Engineer: The target is the DNA polymerase III chi subunit from Marinimicrobium, possibly just one domain of it: MNRIDFYILPSDAPEARWHFVGRLADKAARLGHRVLIAVDNAEQAQALDEHLWAQPEDSFLPHRRLGDTDAPAAAVEITDSEQCGDHRDVLINLRTAVPSHFEQFERLAEVVIQAPEVLKTTREHFSFYKSRGYPVRHQQL

The starting binder is a nanobody, numbered sequentially along its chain: QVQLQESGGGLVQAGGSLRLSCAVSGITVSDYDMYWYRQAPGKQRELVAIITDDGTINYADSAKGRFTISRDNTKNTVYLQMDNLKPEDTAVYYCNALVDFRIYWGQGTQVTVSS

Co-folded model of the target and the binder:
């Protein structure tokens, strides 16, 4: 675990969060990294998947659900559980809980929007990582 | 309640200087990260300068060597000293505070640099 980043967005819209997640995942994948995006449940996974495919720029972000071997292999995968597969590079956490396996990743990203529930959750995560001495940074976008 | 009020903008000739002020109430400026952003017409808002709660300062490349962010804790005020101004610096400048991940904005102050 080399770095934990909190990206703080000025929007309160879930769609802005998903858009930034897509941009972050795309950049990491183009740099040769494998990316796991963690969400709380199947409904969120479906919504995020649909958002990433519906981008007006004709999304170039190949992705699939973690463990979907019927889909083409992709650098970016979405999970709605604590399963990580063989991912070790980049974790983007959108879950309300701290991911139980986050330490095995080189980098962890959390994305903050100005919605009260996300502010509360991400503040709790920040405090947790910082109190355990992990290298945590934040930046406003 | 957190409030930010910018002042000090105006019209200035290229090569000139302006000092922007951001008066803050509801928080102590030295406890939080404080930011200057700007937005030119038809462009995206962009970061100009940061002063963090521990006093670390960072500048966007366009501002390095010309702009200086500072704070006065007795007046609870953040400043942006802008020297050697260029027409490209024409924008609305916004003060911004990051308070436990919540973002607070001022109303902005117009800076216009004439050639």
């Amino acid at each position: 675990m080399n770095r934990i980043d909190f990206y703080i967005l000025p929007s309160d819209a879930p769609e802005a969060r998903w858009h930034f997640v897509g941009r972050l995942a795309d950049k990491a994948a183009r740099l040769g990294h494998r990316v796991l995006i963690a969400v709380d449940n199947a409904e969120q996974a479906q919504a995020l998947d649909e958002h990433l495919w519906a981008q007006p720029e004709d999304s170039f972000l190949p992705h699939r659900r973690l463990g979907d071997t019927d889909a083409p292999a992709a650098a970016v995968e979405i999970t709605d559980s604590e399963q990580c597969g063989d991912h070790r590079d980049v974790l983007i956490n959108l879950r309300t809980a701290v991911p139980s396996h986050f330490e095995q990743f080189e980098r962890l990203a959390e994305v903050v929007i100005q919605a009260p529930e996300v502010l509360k959750t991400t503040r709790e995560h920040f405090s947790f990582y910082k109190s355990r001495g992990y290298p945590v940074r934040h930046q406003q976008l | 309640q957190v409030q930010l009020q910018e002042s000090g903008g105006g019209l200035v000739q290229a090569g000139g200087s302006l000092r922007l002020s951001c008066a803050v109430s509801g928080i102590t400026v030295s406890d939080y990260d404080m930011y200057w952003y700007r937005q030119a017409p038809g462009k995206q808002r962009e970061l100009v300068a940061i002063i963090t709660d521990d006093g670390t300062i960072n500048y966007a490349d366009s501002a390095k060597g010309r702009f200086t962010i500072s704070r006065d804790n007795t007046k609870n005020t953040v400043y942006l000293q802008m020297d050697n101004l260029k027409p490209e610096d024409t924008a609305v400048y916004y003060c911004n505070a990051l308070v436990d991940f919540r973002i607070y904005w001022g109303q902005g102050t117009q800076v216009t640099v004439s050639s």

Analyst: Every structure and binding outcome here is computed rather than measured.

Engineer: How would binding shift if the binder took on D100L/I103D, both in CDR3?

Analyst: It would probably weaken sharply. Originally, D100's backbone hydrogen-bonds to the target's R123, while I103 lies against the target's I8, P10, Q114 and Q140 and bonds to Q114 through its backbone. The variant has no reliable placement. A charge in that partly hydrophobic patch may be costly, but either substitution could be responsible.

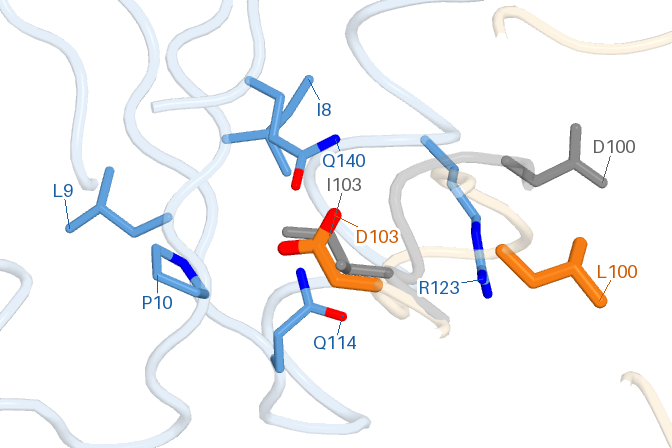
D100L/I103D overlaid on the earlier pose near I8, P10 and R123, with old side chains gray, new ones orange and target residues blue. Each close-up shows one of several predicted models, with close polar atoms joined by dashes; only those that persist from model to model count as bonds in the text.

Engineer: Would an L98R/F101N variant lose grip on the target?

Analyst: Yes, its predicted grip loosens drastically. In CDR3, L98 touches the target's I8, and F101 nestles among its F6, I8, V112, T122, R123 and F126. Polar replacements plausibly suit this largely greasy pocket poorly, and no dependable binding arrangement emerges.

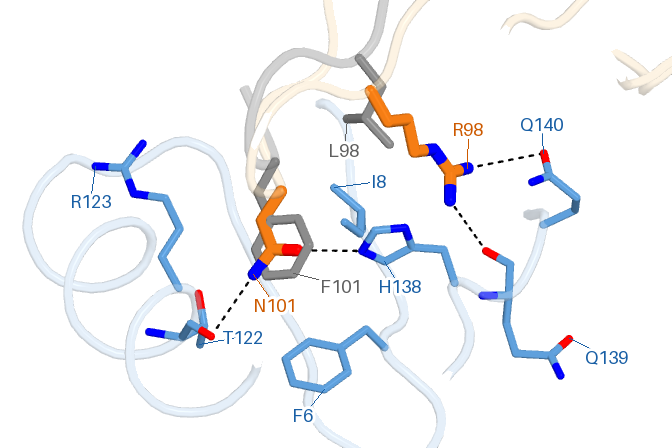
L98R/F101N near the target's F6, I8, T122 and R123.

Engineer: Will D100W/R102N let the binder engage more strongly?

Analyst: No, far less strongly in the prediction. D100 has its backbone bond to the target's R123, and R102 only grazes the target's Q114, L119 and R123. The variant's position is uncertain, and those sparse contacts don't explain so large a drop.

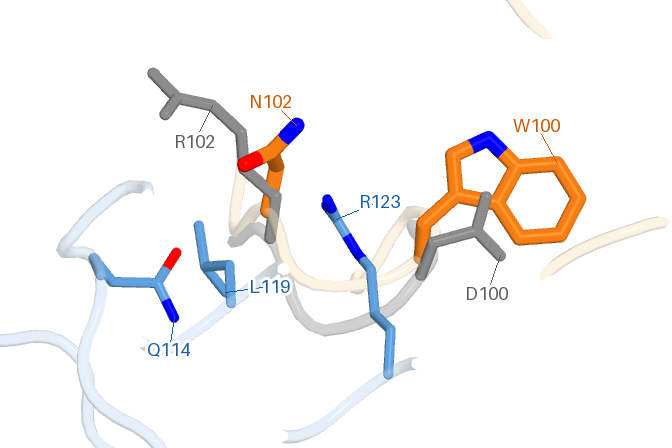
D100W/R102N overlaid on the earlier pose beside the target's Q114, L119 and R123.

Engineer: Verdict on N96Y, at the base of CDR3?

Analyst: Predicted to be severely detrimental. N96 hydrogen-bonds to Q140 on a target strand, whereas the tyrosine variant finds no convincing fit. The ring may be too bulky here.

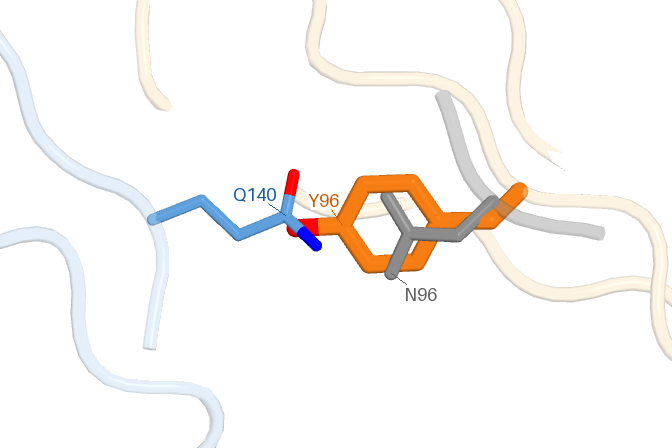
N96Y beside the target's Q140.

Engineer: How would binding shift with Y35F/I103T?

Analyst: It would likely weaken. In CDR1, F35 meets the target's Q140 as the tyrosine does. T103 keeps its links to the target's Q114 and Q140 but lets go of I8 and P10, and the binder's framework Y37 leaves Q140. Reduced hydrophobic coverage could explain it, though neither substitution is isolated.

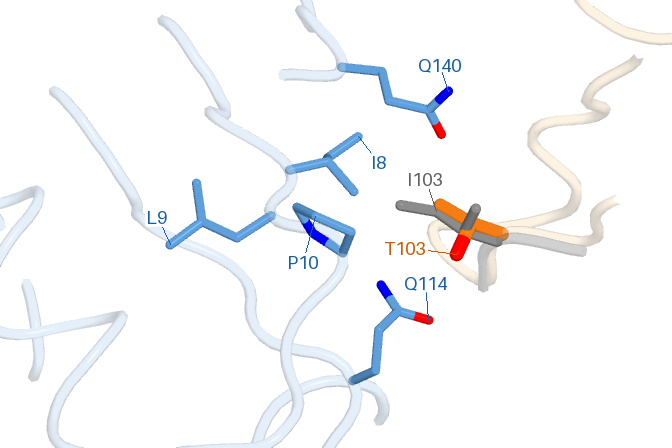
I103T near the target's I8, P10, Q114 and Q140.

Engineer: Would L98V loosen the grip?

Analyst: Yes, it is expected to. Valine still reaches the target's I8 and adds Q140, but the binder's D33 loses its hydrogen bond to the target's H138. The shorter, branched side chain may seat the loop differently, though the contacts leave the cause open.

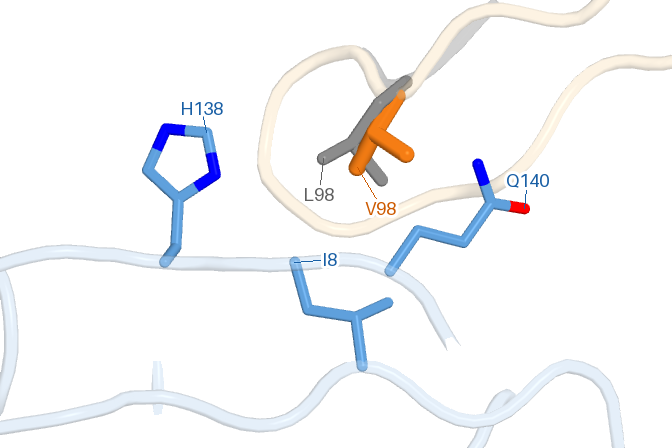
L98V among the target's I8, H138 and Q140.

Engineer: Will D33S, in CDR1, make the binder engage more strongly?

Analyst: No, about as strongly, by prediction. Serine gives up the hydrogen bond to the target's H138, while the binder's F101 picks up contact with that histidine. The bond appears dispensable, and the starting design remains the running best.

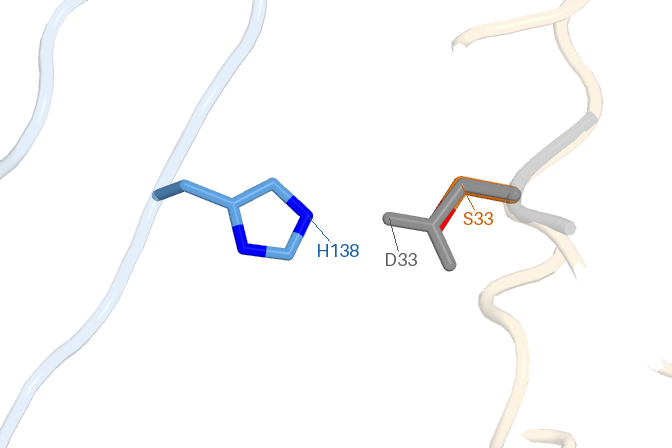
D33S beside the target's H138.

Engineer: Verdict on Y35S?

Analyst: Predicted beneficial, so it becomes the running best. Tyrosine rests against the target's Q140, while serine has no lasting contact. The binder's Y37 now hydrogen-bonds to Q140 instead of just leaning on it, and D33 settles against the target's H138. Removing the ring may give these neighbours room to fit.

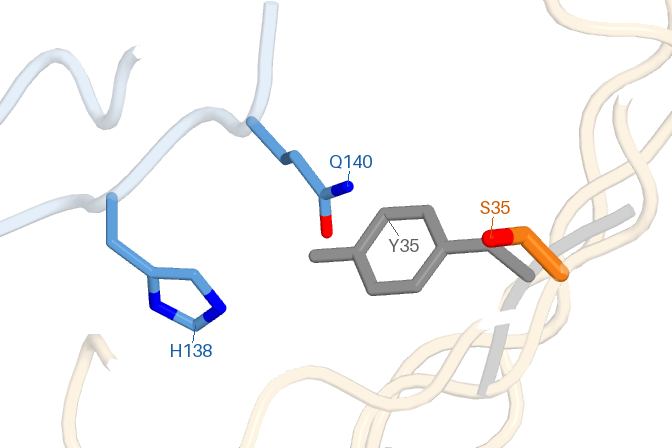
Y35S near the target's H138 and Q140.

Engineer: How would binding shift on adding I103L?

Analyst: It would probably not shift. Leucine loses the target's I8 but retains P10, Q114 and Q140, including the backbone bond. The binder's S35, I50 and L98 all gain contact with Q140. An equally large hydrophobic side chain seems acceptable, but the running best keeps isoleucine.

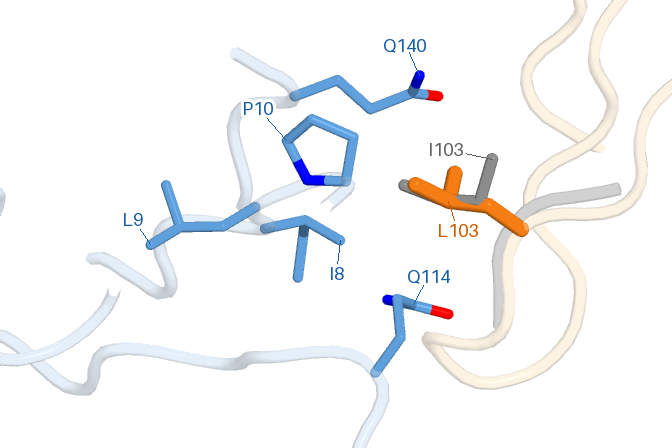
I103L near the target's I8, P10, Q114 and Q140.

Engineer: Would R102V/I103E cost the binder its grip?

Analyst: Yes, much of its modelled grip goes, and the complex has no trustworthy arrangement. R102 contributes little contact, whereas I103 covers the target's I8 and P10. As in the first round, an acid at 103 is a plausible culprit, again with a second substitution confounding it.

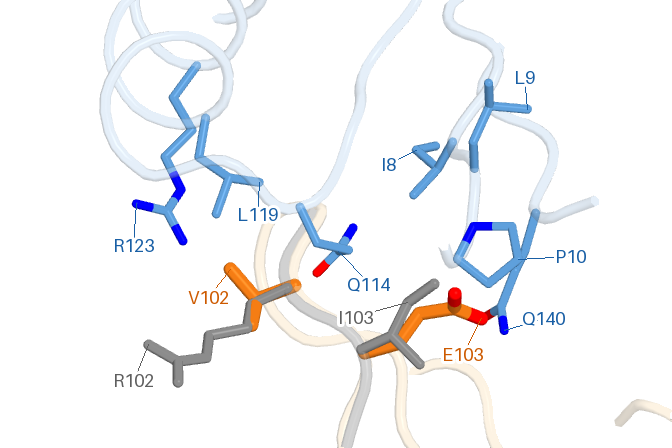
R102V/I103E overlaid on the earlier pose near the target's I8, P10 and L119.

Engineer: Will F101L/R102K let it engage more strongly?

Analyst: Yes, more strongly in the prediction, and both join Y35S in the running best. L101 keeps phenylalanine's pocket contacts and backbone bond to the target's Q114, so an aromatic ring seems unnecessary. K102 lies against the target's helical L119, which arginine only brushes. Either substitution could supply the gain.

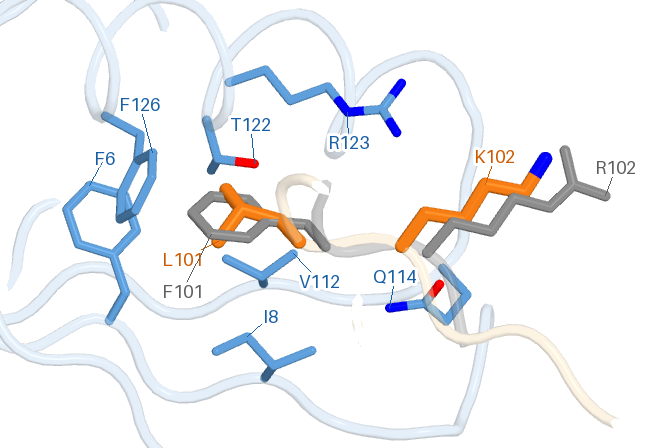
F101L/R102K by the target's F6, I8, V112, R123 and F126.

Engineer: Verdict on L98F/I103V?

Analyst: Computed to be highly detrimental. F98 reaches beyond the target's I8 to F126 and H138, and the binder's D53 gains a salt bridge to the target's K130. But V103 retains only the target's Q140. The binder also loses Y37's bond to Q140, L101's to Q114, and K102's contact with L119. The loop may be shifting, with new contacts failing to compensate.

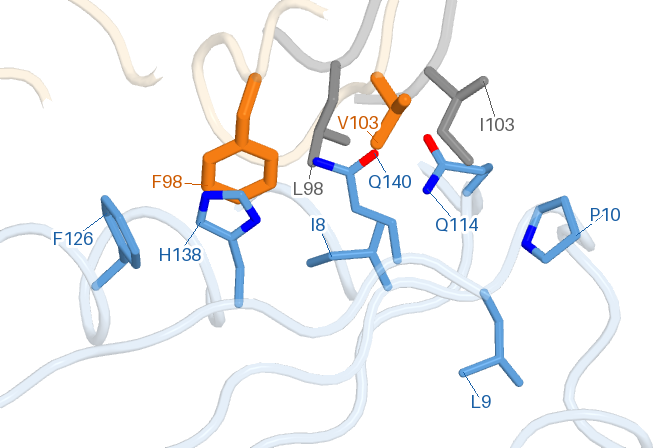
L98F/I103V near the target's I8, P10, F126 and H138.

Engineer: How would binding shift with K102R/I103S?

Analyst: It would likely weaken greatly. R102 trades the target's L119 for a spot near its positively charged R123. S103 hydrogen-bonds to the target's Q140 but abandons I8, P10 and Q114, while the binder's Y37 switches its bond to Q140's backbone. Lost hydrophobic contact and the lost Q114 bond could explain it, perhaps alongside repulsion.

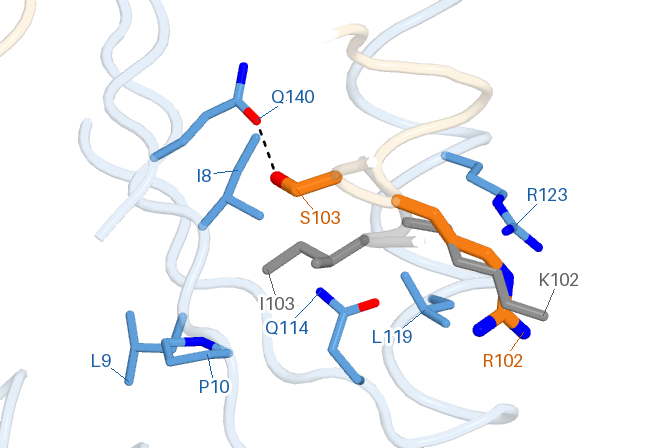
K102R/I103S near the target's P10, Q114, L119 and R123.

Engineer: Would an N96A/D100R variant lose grip?

Analyst: No, its predicted grip tightens, making it the running best. A96 gives up the bond to the target's Q140, and I103 leaves Q140 too, but the binder's Y37 gains the target's P10 and L141, including a bond to L141's backbone. R100 preserves the contact and backbone bond with the target's R123 despite their like charges. A smaller residue at 96 may let the framework approach, though this pair can't separate the effects.

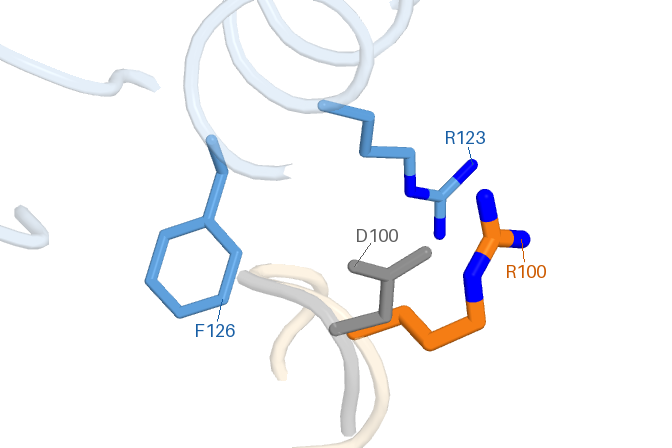
D100R beside the target's R123 and F126.

Engineer: Will D33G/L101A let it engage more strongly?

Analyst: No, it is expected to engage far less strongly. G33 drops the bond to the target's H138. A101 keeps its backbone bond to the target's Q114 but vacates the pocket, which a new bond from the binder's S35 to Q140 doesn't offset. Since D33S is tolerated, the empty pocket is the likelier cause.

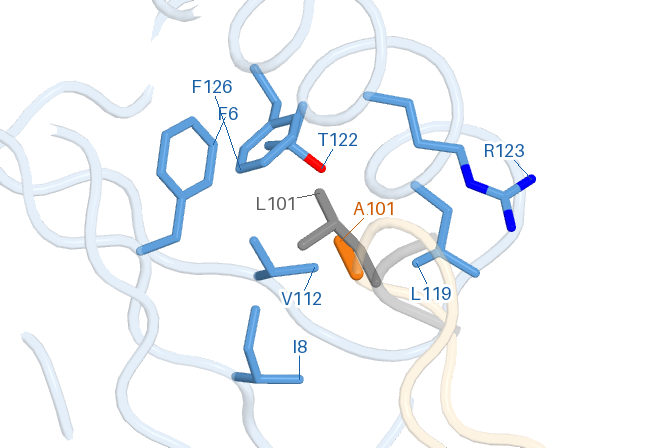
L101A amid the target's F6, I8, V112 and F126.

Engineer: Verdict on R100D/K102R?

Analyst: Predicted neutral, so the running best stands. D100 keeps just the backbone bond to the target's R123, and R102 meets the target's L119 as lysine does. Unless the effects cancel, charge at 100 matters little. That points tentatively to N96A and F101L for the earlier gains, and to I103S for the K102R/I103S loss.

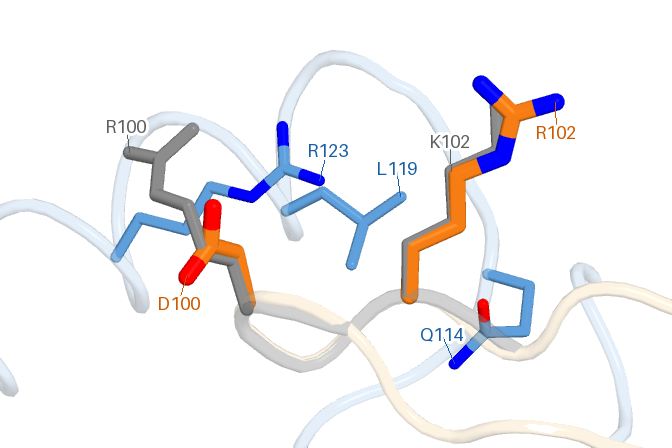
R100D/K102R beside the target's Q114, L119 and R123.

Engineer: How would binding shift with L98W/I103H?

Analyst: It would probably weaken steeply. L98 sits against the target's I8 and Q140, and I103 against its I8, P10 and Q114. With rings at both positions, the binder can't be placed with any certainty. They may crowd the shared surface around I8.

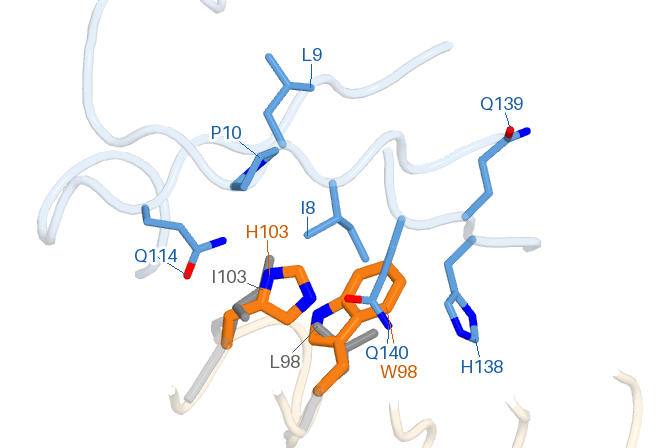
L98W/I103H overlaid on the earlier pose near the target's I8, P10 and Q140.

Engineer: Which design comes out best overall?

Analyst: The one carrying Y35S/N96A/D100R/F101L/R102K, with a confidently modelled interface and far better predicted binding than the start: QVQLQESGGGLVQAGGSLRLSCAVSGITVSDYDMSWYRQAPGKQRELVAIITDDGTINYADSAKGRFTISRDNTKNTVYLQMDNLKPEDTAVYYCAALVRLKIYWGQGTQVTVSS

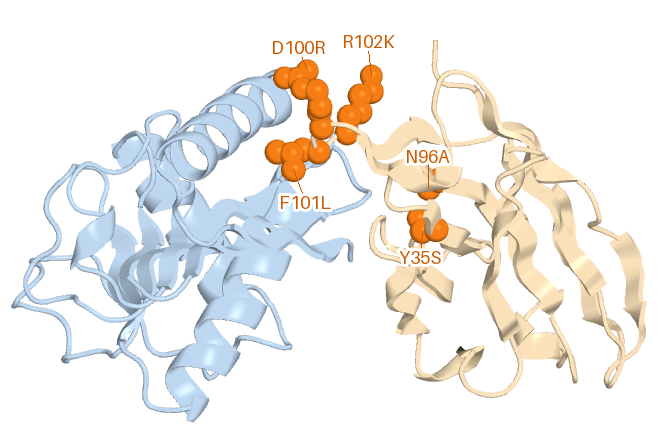
The final complex, with the target pale blue, the binder pale orange and side chains that differ from the start as orange spheres.

Engineer: What does this target want from a binder?

Analyst: The predictions favor a CDR3 with three hydrophobic anchors. Position 101 fills the pocket around the target's F6, I8, V112 and F126, with leucine in the best design and phenylalanine workable. Position 103 favors isoleucine or leucine against the target's P10, and 98 favors leucine against its I8. Backbone bonds support them, from 101 and 103 to the target's Q114 and from 100 to its R123.

Small residues at 35 and probably 96 are favored, apparently letting the binder's Y37 engage the target's P10, Q140 and L141. There is more latitude elsewhere: aspartate or serine at 33, aspartate or arginine at 100, and lysine or arginine at 102.

The predictions argue against tyrosine at 96, shrunken or polar anchors, and rings at 98 or 103, though most of the anchor evidence comes from paired substitutions.